# Designing a nanobody against a Prevotella CHC2-type zinc finger protein

The target was a zinc finger CHC2-type domain-containing protein from Prevotella sp. HMSC073D09.

Target sequence, possibly a single domain of the protein: MTLDEIKAISIKDYLGSMSIYPIKNYGYYGMYKSPFRNEHTPSFKVDYNQNLWYDFALDEGGSLIDLVMKLHRDIQ

Starting nanobody, numbered sequentially along the chain: QVQLQESGGGLEQPGGSLRLSCATSGVTVDDMDNGWYRQAPGKQRELVATFLTDGTTGYADFVEGRFTISRDNAKNTVYLQMNGLRPEDTAVYYCHAVRLINRDGPGAQYWGQGTQVTVSS

Predicted starting complex, target first:
């Protein structure tokens, strides 16, 4: 699987495969509770058109690859 | 060049109010997701409020309805109205803007230099 093929995997679908869904959907983006922390107010934006995420509480964002790497780093 | 400049900080009494301003140049604020953050001495920087491009707002739990974020597109300025101030609100407040684009693209996020808010007893 090439890097380009990995970048094309939808963040929404990836999160959905883990039963992680947006708290509120605004059409082209959704707001989620962060997959990195417990929080009551969703601060994790996924832009479906750009296939990018941004966690406002951590002031950090990226691609699907960055999301997967951060989730696996936190398990270690 | 994108520049964010905070103003409106100062010394206030508990229960008092301040309005912070973030004057923005080099980009239109309605193209950005905007936020206010704060950092108290010896503590990590923390999110206070967000104002997304479509007008959706969010607030940290500790705000407890006391602060209001707003945007004036004509003045290219984002505000934080702070009411019911408490000593624990003492911090440097930073405005922040991000345009969520491909990470390989030009400048993804911007920070102001900060404005001091001090709430004394």
């Amino acid at each position: 699987m090439t890097l380009d093929e990995i970048k094309a995997i939808s963040i929404k679908d990836y999160l959905g495969s883990m039963s992680i869904y947006p708290i509120k959907n605004y059409g082209y983006y959704g707001m989620y509770k962060s997959p990195f922390r417990n929080e009551h107010t969703p601060s994790f934006k996924v832009d479906y058109n750009q296939n990018l995420w941004y966690d406002f509480a951590l002031d950090e964002g990226g691609s699907l690859i960055d999301l997967v790497m951060k989730l696996h780093r936190d398990i270690q | 060049q994108v520049q964010l400049q905070e103003s409106g900080g100062g010394l206030e009494q508990p229960g008092g109010s301040l309005r912070l301003s973030c004057a923005t140049s080099g980009v239109t604020v309605d193209d950005m997701d905007n936020g206010w953050y704060r950092q108290a001495p010896g503590k990590q920087r923390e999110l206070v409020a967000t104002f997304l491009t479509d007008g959706t707002t969010g607030y940290a739990d500790f705000v407890e309805g006391r602060f209001t974020i707003s945007r004036d597109n004509a003045k290219n300025t984002v505000y934080l109205q702070m009411n019911g101030l408490r000593p624990e609100d003492t911090a440097v407040y930073y405005c922040h803007a991000v345009r969520l684009i491909n990470r390989d693209g030009p400048g993804a996020q911007y920070w102001g230099q900060g404005t001091q808010v001090t709430v004394s007893s």

All structures and binding outcomes here were computed, not measured.

## Arg103 to Asn

The first variant changed Arg103 to Asn in the nanobody's CDR3 and scored about level with the starting design. Arginine had only grazed target Ser63, and asparagine made no lasting contact, so the long, positive side chain seemed to contribute little. The starting design remained the running best.

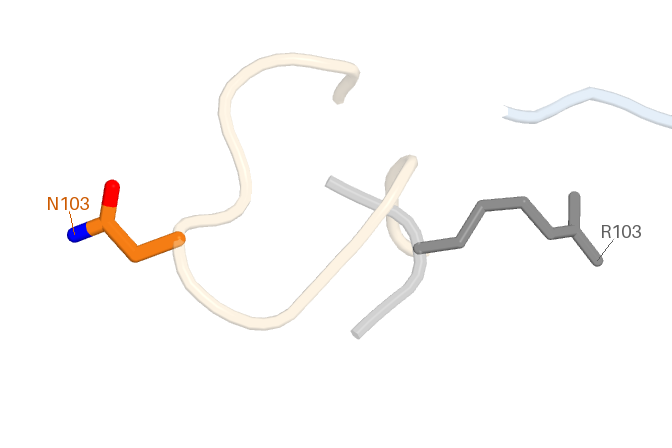
Arg103 to Asn, with the old binder laid onto the new pose, the old side chain gray, the new one orange and no target residue (blue in these close-ups) near enough to draw. Throughout, dashed lines are the polar contacts of just the one model drawn; a bond that most other predictions lack is treated as absent in the text.

## Thr56 to Lys, Tyr59 to Asn and Val98 to Lys

This variant combined Thr56 to Lys and Tyr59 to Asn in CDR2 with Val98 to Lys in CDR3, and was predicted to bind more weakly. Thr56 had rested against target Tyr26 and hydrogen-bonded to target Tyr29, while Tyr59 only brushed target Thr41. Val98 had packed against target Tyr54 and Phe56.

The model could not place the variant reliably. Burying a lysine charge against those rings may have been costly, but no substitution could be blamed individually.

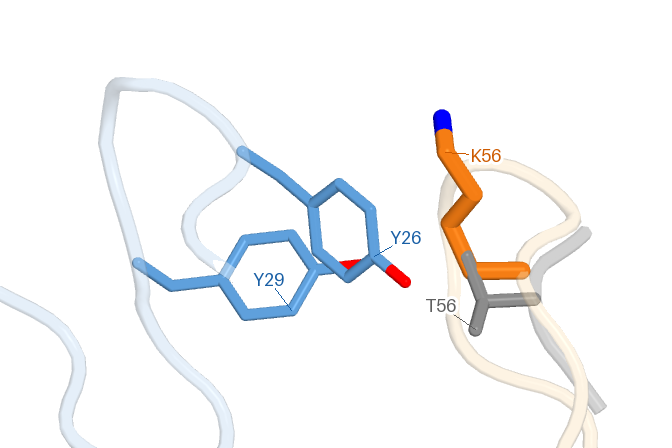
Thr56 to Lys, shown with target Tyr26 and Tyr29.

## Asp33 to Thr, Asp54 to Tyr and Val98 to Thr

With Asp33 to Thr, Asp54 to Tyr and Val98 to Thr together, predicted binding was much weaker. In CDR1, Asp33 had formed a salt bridge with target Lys45 and leaned on target Phe56. In CDR2, Asp54 had both packed against and hydrogen-bonded to target Tyr29.

No dependable pose emerged. The variant removed two negative charges, added a bulky ring and put a hydroxyl into a nonpolar contact, and any of these could have mattered.

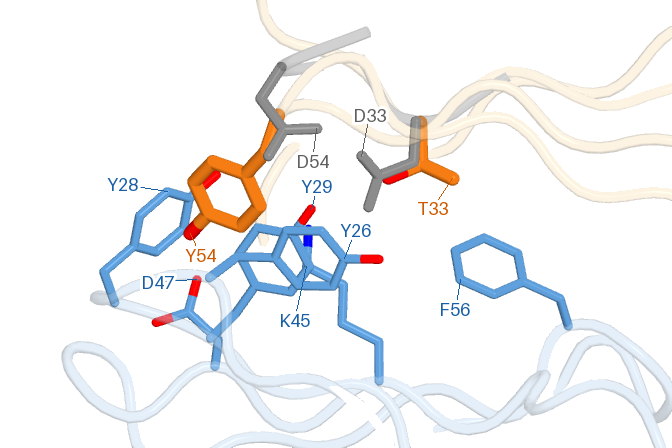
Asp54 to Tyr and Asp33 to Thr, laid onto the earlier design's pose, with target residues including Tyr29, Lys45 and Phe56.

## Asp33 to Pro

On its own, Asp33 to Pro came out behind the running best in the prediction, and its pose was uncertain. Proline has no charge with which to replace the salt bridge to target Lys45. It also restricts the backbone, so an altered CDR1 shape was another possible cause.

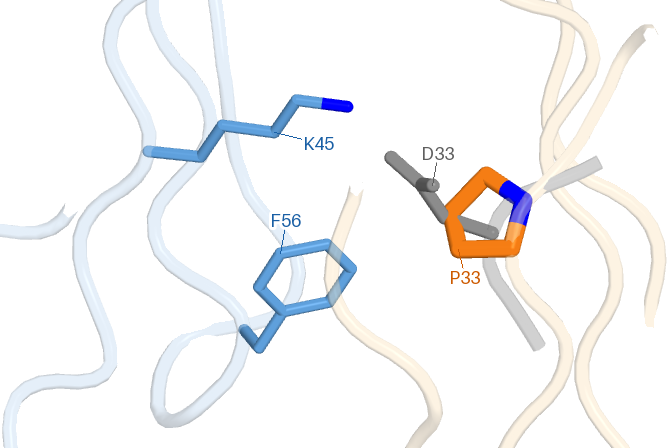
Asp33 to Pro, laid onto the earlier design's pose, with target Lys45 and Phe56.

## Leu52 to Phe, Asp54 to Asn and Arg103 to Ala

A variant carrying Leu52 to Phe, Asp54 to Asn and Arg103 to Ala scored far below the running best. The nanobody's Leu52, in CDR2, had packed against target Tyr29 and Phe56, and its Asp54 had hydrogen-bonded to the same tyrosine.

There was no trustworthy pose to inspect. Since replacing Arg103 had made little difference earlier, the added bulk at 52 and the lost charge at 54 were the likelier causes.

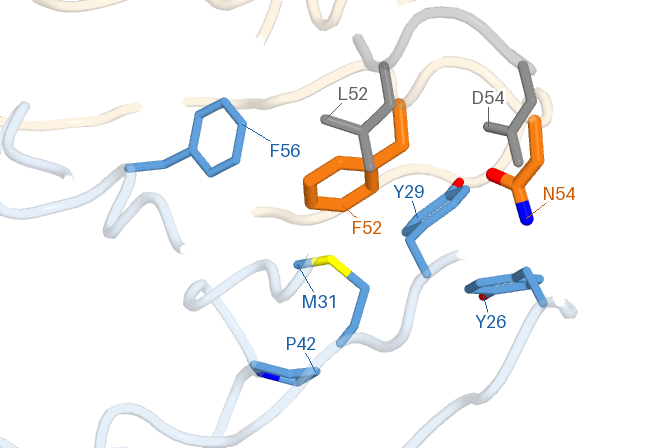
Leu52 to Phe and Asp54 to Asn, with target residues including Tyr26, Tyr29 and Phe56.

## Val98 to Ala

The single substitution Val98 to Ala was predicted to bind much more weakly. Valine's branched side chain had touched both target Tyr54 and Phe56, whereas alanine offers only a methyl group. The variant had no reliable pose, but the result suggested that this spot needed enough nonpolar bulk to reach both rings.

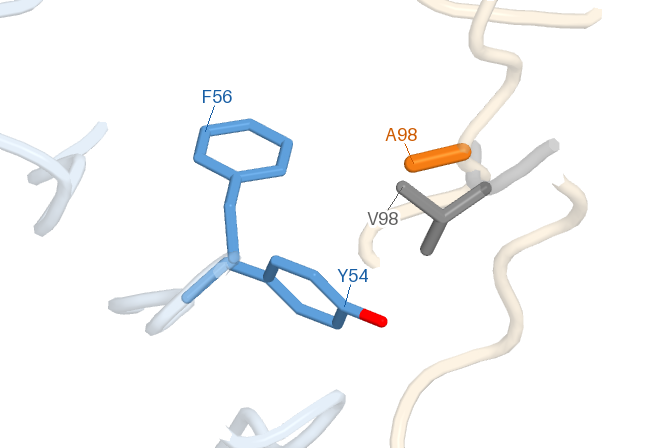
Val98 to Ala, shown with target Tyr54 and Phe56.

## Leu52 to Phe

Tested alone, Leu52 to Phe came out far behind in the prediction, again without a settled pose. Phenylalanine is hydrophobic like leucine, but larger and flatter, and it probably fitted poorly against target Tyr29 and Phe56. This substitution was enough to account for the large drop in the earlier variant containing it, which left the effect of Asp54 to Asn unknown.

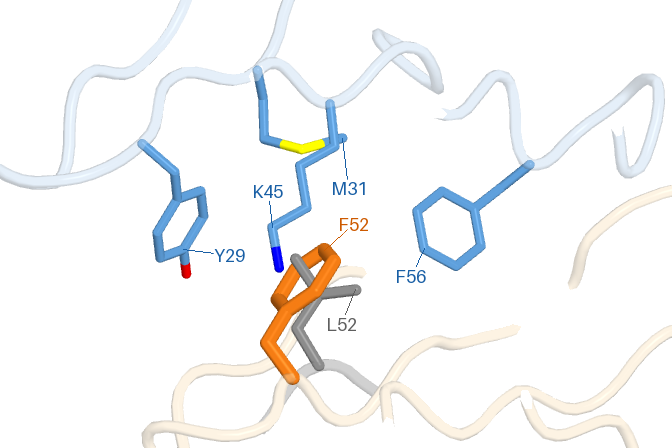
Leu52 to Phe, shown with target Tyr29, Met31, Lys45 and Phe56.

## Asp33 to Trp

Changing Asp33 to Trp made predicted binding much weaker, and the model found no convincing placement. Tryptophan could not pair with the charge of target Lys45, and its large ring may have crowded target Phe56. All three variants lacking Asp33 had fallen behind, consistent with a need for a small, acidic side chain here.

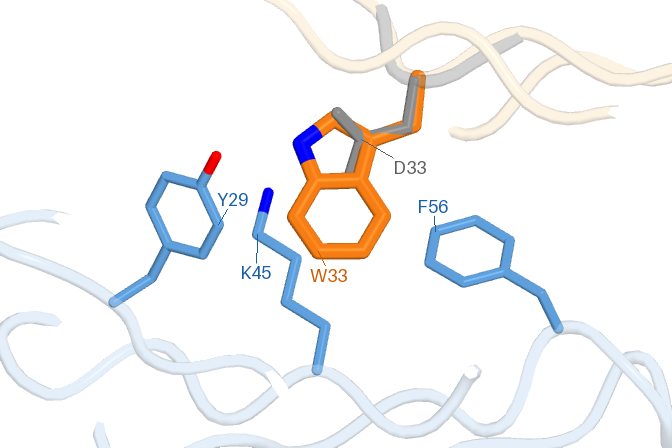
Asp33 to Trp, laid onto the earlier design's pose, with target Tyr29, Lys45 and Phe56.

## Thr56 to Val

The variant with Thr56 to Val was predicted to bind much more tightly and became the running best. Valine has nearly the shape of threonine, with a methyl in place of the hydroxyl. It kept the packing against target Tyr26 and gave up the hydrogen bond to target Tyr29.

That bond was evidently dispensable. A wholly nonpolar side chain may have suited the Tyr26 ring better, although the contacts alone did not explain so large a gain.

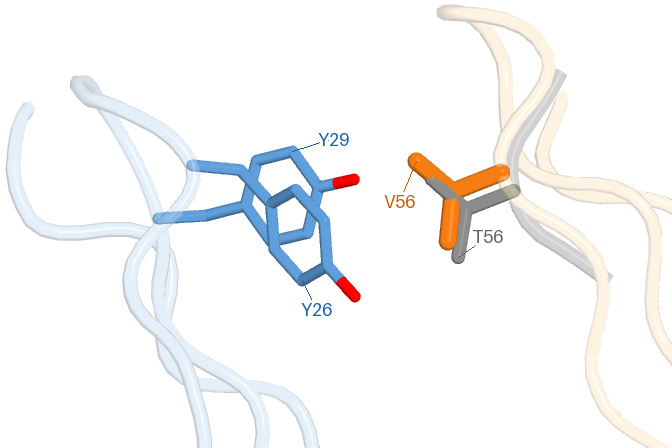
Thr56 to Val, shown with target Tyr26 and Tyr29.

## Ile101 to Ser

In CDR3, Ile101 to Ser left predicted binding about the same and was not kept. Both residues hydrogen-bonded to target Gln50 through their backbone, which probably explained why swapping a hydrophobic side chain for a small polar one mattered so little.

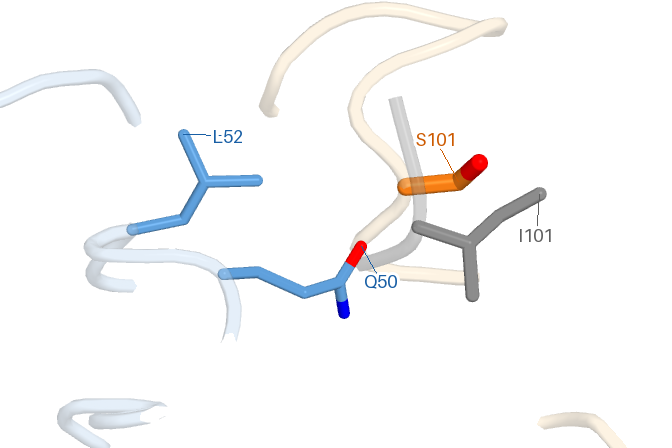
Ile101 to Ser, shown with target Gln50 and Leu52.

## Tyr59 to Thr

The Tyr59 to Thr variant scored roughly even with the running best, which stayed in place. Threonine, like tyrosine, made only glancing contact with target Thr41, so the ring appeared unnecessary. Elsewhere, the nanobody's Val98 lost its contact with target Phe56 at no clear cost.

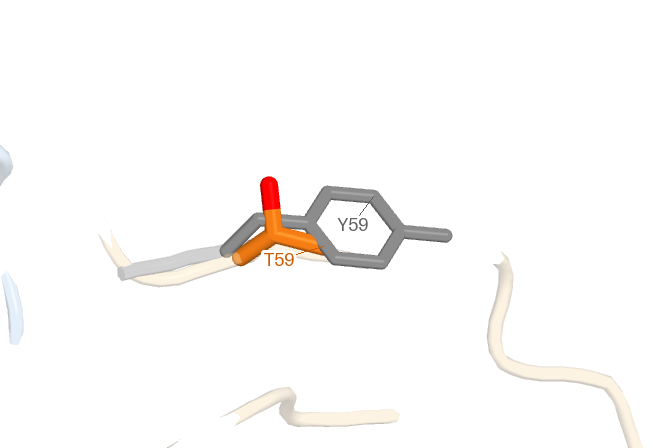
Tyr59 to Thr, with no target residue close enough to be drawn.

## Tyr59 to Pro, Leu100 to Asp and Asn102 to Gly

Together, Tyr59 to Pro, Leu100 to Asp and Asn102 to Gly scored far below the running best. In CDR3, Leu100 had packed against target Leu52 and Tyr54, and the backbones of both Leu100 and Asn102 had hydrogen-bonded to target Gln50.

The variant could not be positioned with confidence. Aspartate would bring a charge to a hydrophobic patch, proline could distort the backbone at 59, and glycine could loosen CDR3. Their effects could not be separated.

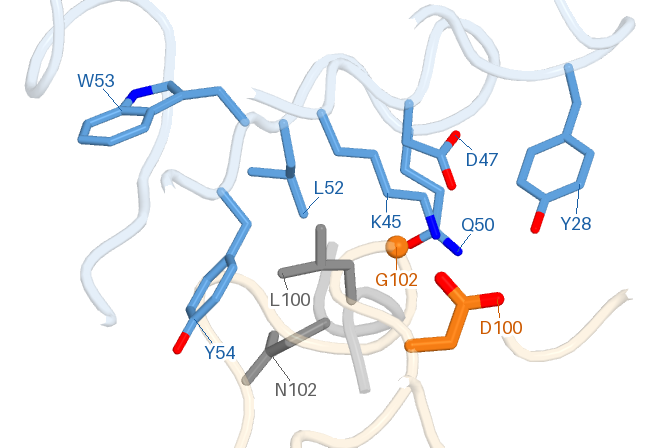
Leu100 to Asp and Asn102 to Gly, with target residues including Gln50, Leu52 and Tyr54.

## Thr53 to Asp, Ile101 to Ser and Pro106 to Gly

The combination of Thr53 to Asp, Ile101 to Ser and Pro106 to Gly came out ahead in the prediction, and all three joined Val56 in the running best.

In the previous best, Thr53 of CDR2 had only skimmed target Tyr28. Asp53 packed against it and formed a hydrogen bond, an interaction well suited to a carboxylate and a tyrosine hydroxyl. Ser101 lacked Ile101's backbone bond and just grazed target Gln50 and Leu52. Gly106 lightly touched target Leu52, where proline had made no stable contact, and the nanobody's Leu100 gained packing against target Lys45.

Asp53 was a plausible source of the gain, especially as Ser101 alone had been neutral, but added CDR3 flexibility from Gly106 could also have helped.

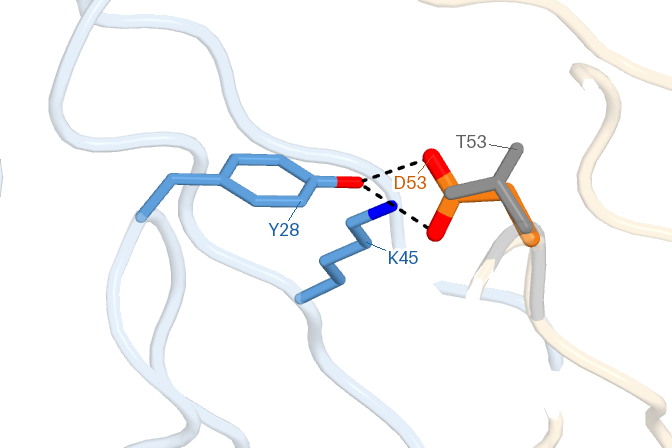
Thr53 to Asp, shown with target Tyr28 and Lys45.

## Arg103 to Ala

Predicted binding hardly moved with Arg103 to Ala, and the substitution was not carried forward. Neither side chain held a contact with the target. Like the earlier asparagine result, this suggested that position 103 lay outside the working interface.

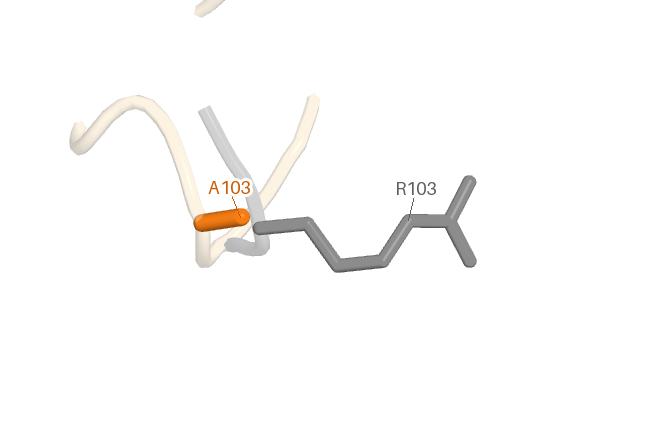
Arg103 to Ala, with no target residue near enough to appear.

## Gly107 to Val

With Gly107 to Val in CDR3, predicted binding was stronger, and the variant became the running best. Glycine had made no persistent contact, whereas valine packed against target Tyr54 and Gly61. A target glycine leaves its backbone exposed, and valine probably helped by covering that surface and the nearby ring.

Other CDR3 contacts shifted too. Leu100 gained packing on target Leu52 while losing its contact with target Lys45 and its backbone bond to target Gln50. Asn102 gained a hydrogen bond to that glutamine, and Gln109 packed against target Tyr54.

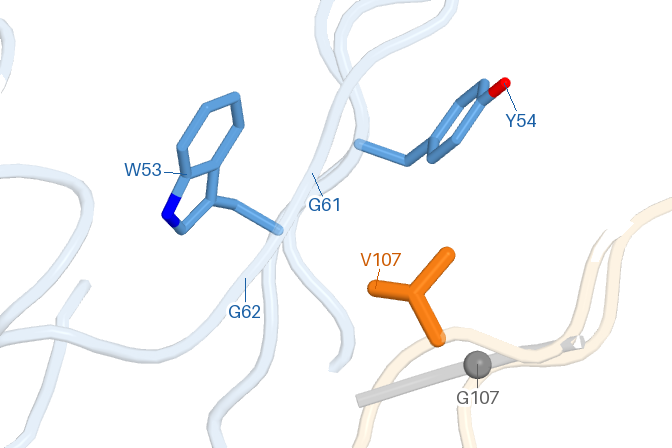
Gly107 to Val, shown with target Trp53, Tyr54, Gly61 and Gly62.

## Asp30 to Ser, Val98 to Leu and Arg103 to Ala

A variant with Asp30 to Ser, Val98 to Leu and Arg103 to Ala scored about the same as the running best and was not adopted. Positions 30 and 103 had no regular contact with the target before or after. Leu98 packed against target Tyr54 and Phe56 just as valine had, suggesting that the site tolerated a slightly larger aliphatic side chain, in contrast to the smaller alanine.

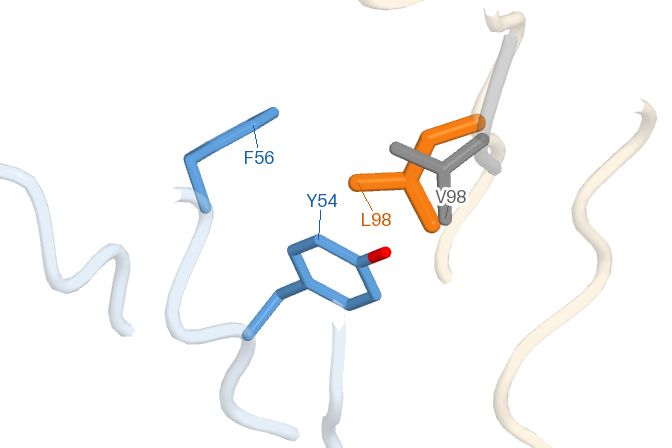
Val98 to Leu, shown with target Tyr54 and Phe56.

## Gln109 to Ser

In CDR3, Gln109 to Ser produced no clear change in predicted binding, so glutamine stayed. Gln109 had packed against and hydrogen-bonded to target Tyr54. The shorter serine bonded to target Asp59 instead, and framework Trp111 also gained a hydrogen bond to that aspartate.

Meanwhile, framework Arg45 lost its salt bridge to target Asp59, Tyr37 lost its packing on the same residue, and Leu47 came away from target Ala57. The gains and losses may have roughly cancelled.

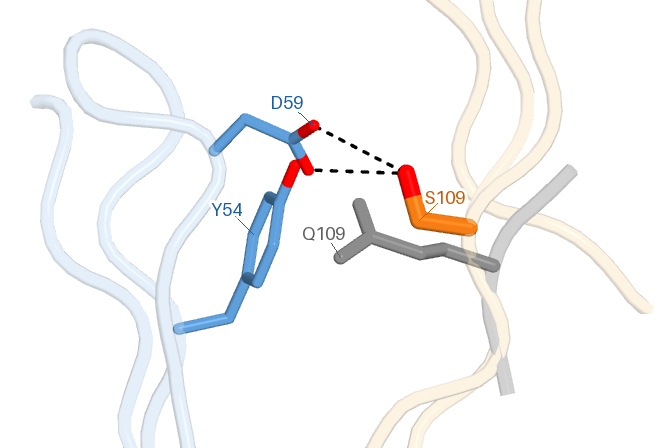
Gln109 to Ser, shown with target Tyr54 and Asp59.

## The best design and what the predictions favor

The best design carried Thr53 to Asp, Thr56 to Val, Ile101 to Ser, Pro106 to Gly and Gly107 to Val. It was predicted to bind much more tightly than the starting nanobody, with a confidently modelled interface.

Final sequence: QVQLQESGGGLEQPGGSLRLSCATSGVTVDDMDNGWYRQAPGKQRELVATFLDDGVTGYADFVEGRFTISRDNAKNTVYLQMNGLRPEDTAVYYCHAVRLSNRDGGVAQYWGQGTQVTVSS

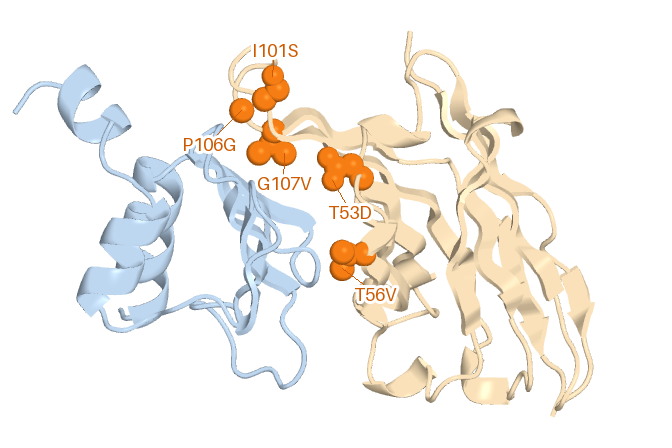
The whole final complex, with the target pale blue, the binder pale orange and the side chains that differ from the start as orange spheres.

The predictions favor a binder that covers the target's aromatic rings with well-sized aliphatic side chains. Target Phe56 was surrounded by the nanobody's Asp33, Tyr37, Leu47, Thr50, Leu52 and Val98, while target Tyr54 met His96, Val98, Leu100, Val107 and Gln109. On the binder, the preferred choices are leucine at 52, valine or leucine at 98, and valine at 107 and at 56, where it meets target Tyr26.

Around this core, the predictions favor keeping the binder's Asp33 paired with target Lys45. Its Asp53 and Asp54 hydrogen-bonded to target Tyr28 and Tyr29, and Asn102 bonded to target Gln50, though none of those three was tested alone. Framework Arg45 and Trp111 met target Asp59, where some rearrangement was tolerated. Binder positions 101 and 103 seemed permissive, and 59 accepted threonine.

The clearest things to avoid in the binder are phenylalanine at 52, alanine at 98, and proline or tryptophan in place of Asp33. Charges at the hydrophobic contacts made by positions 56, 98 and 100 also look unfavorable, though that evidence came only from combined substitutions.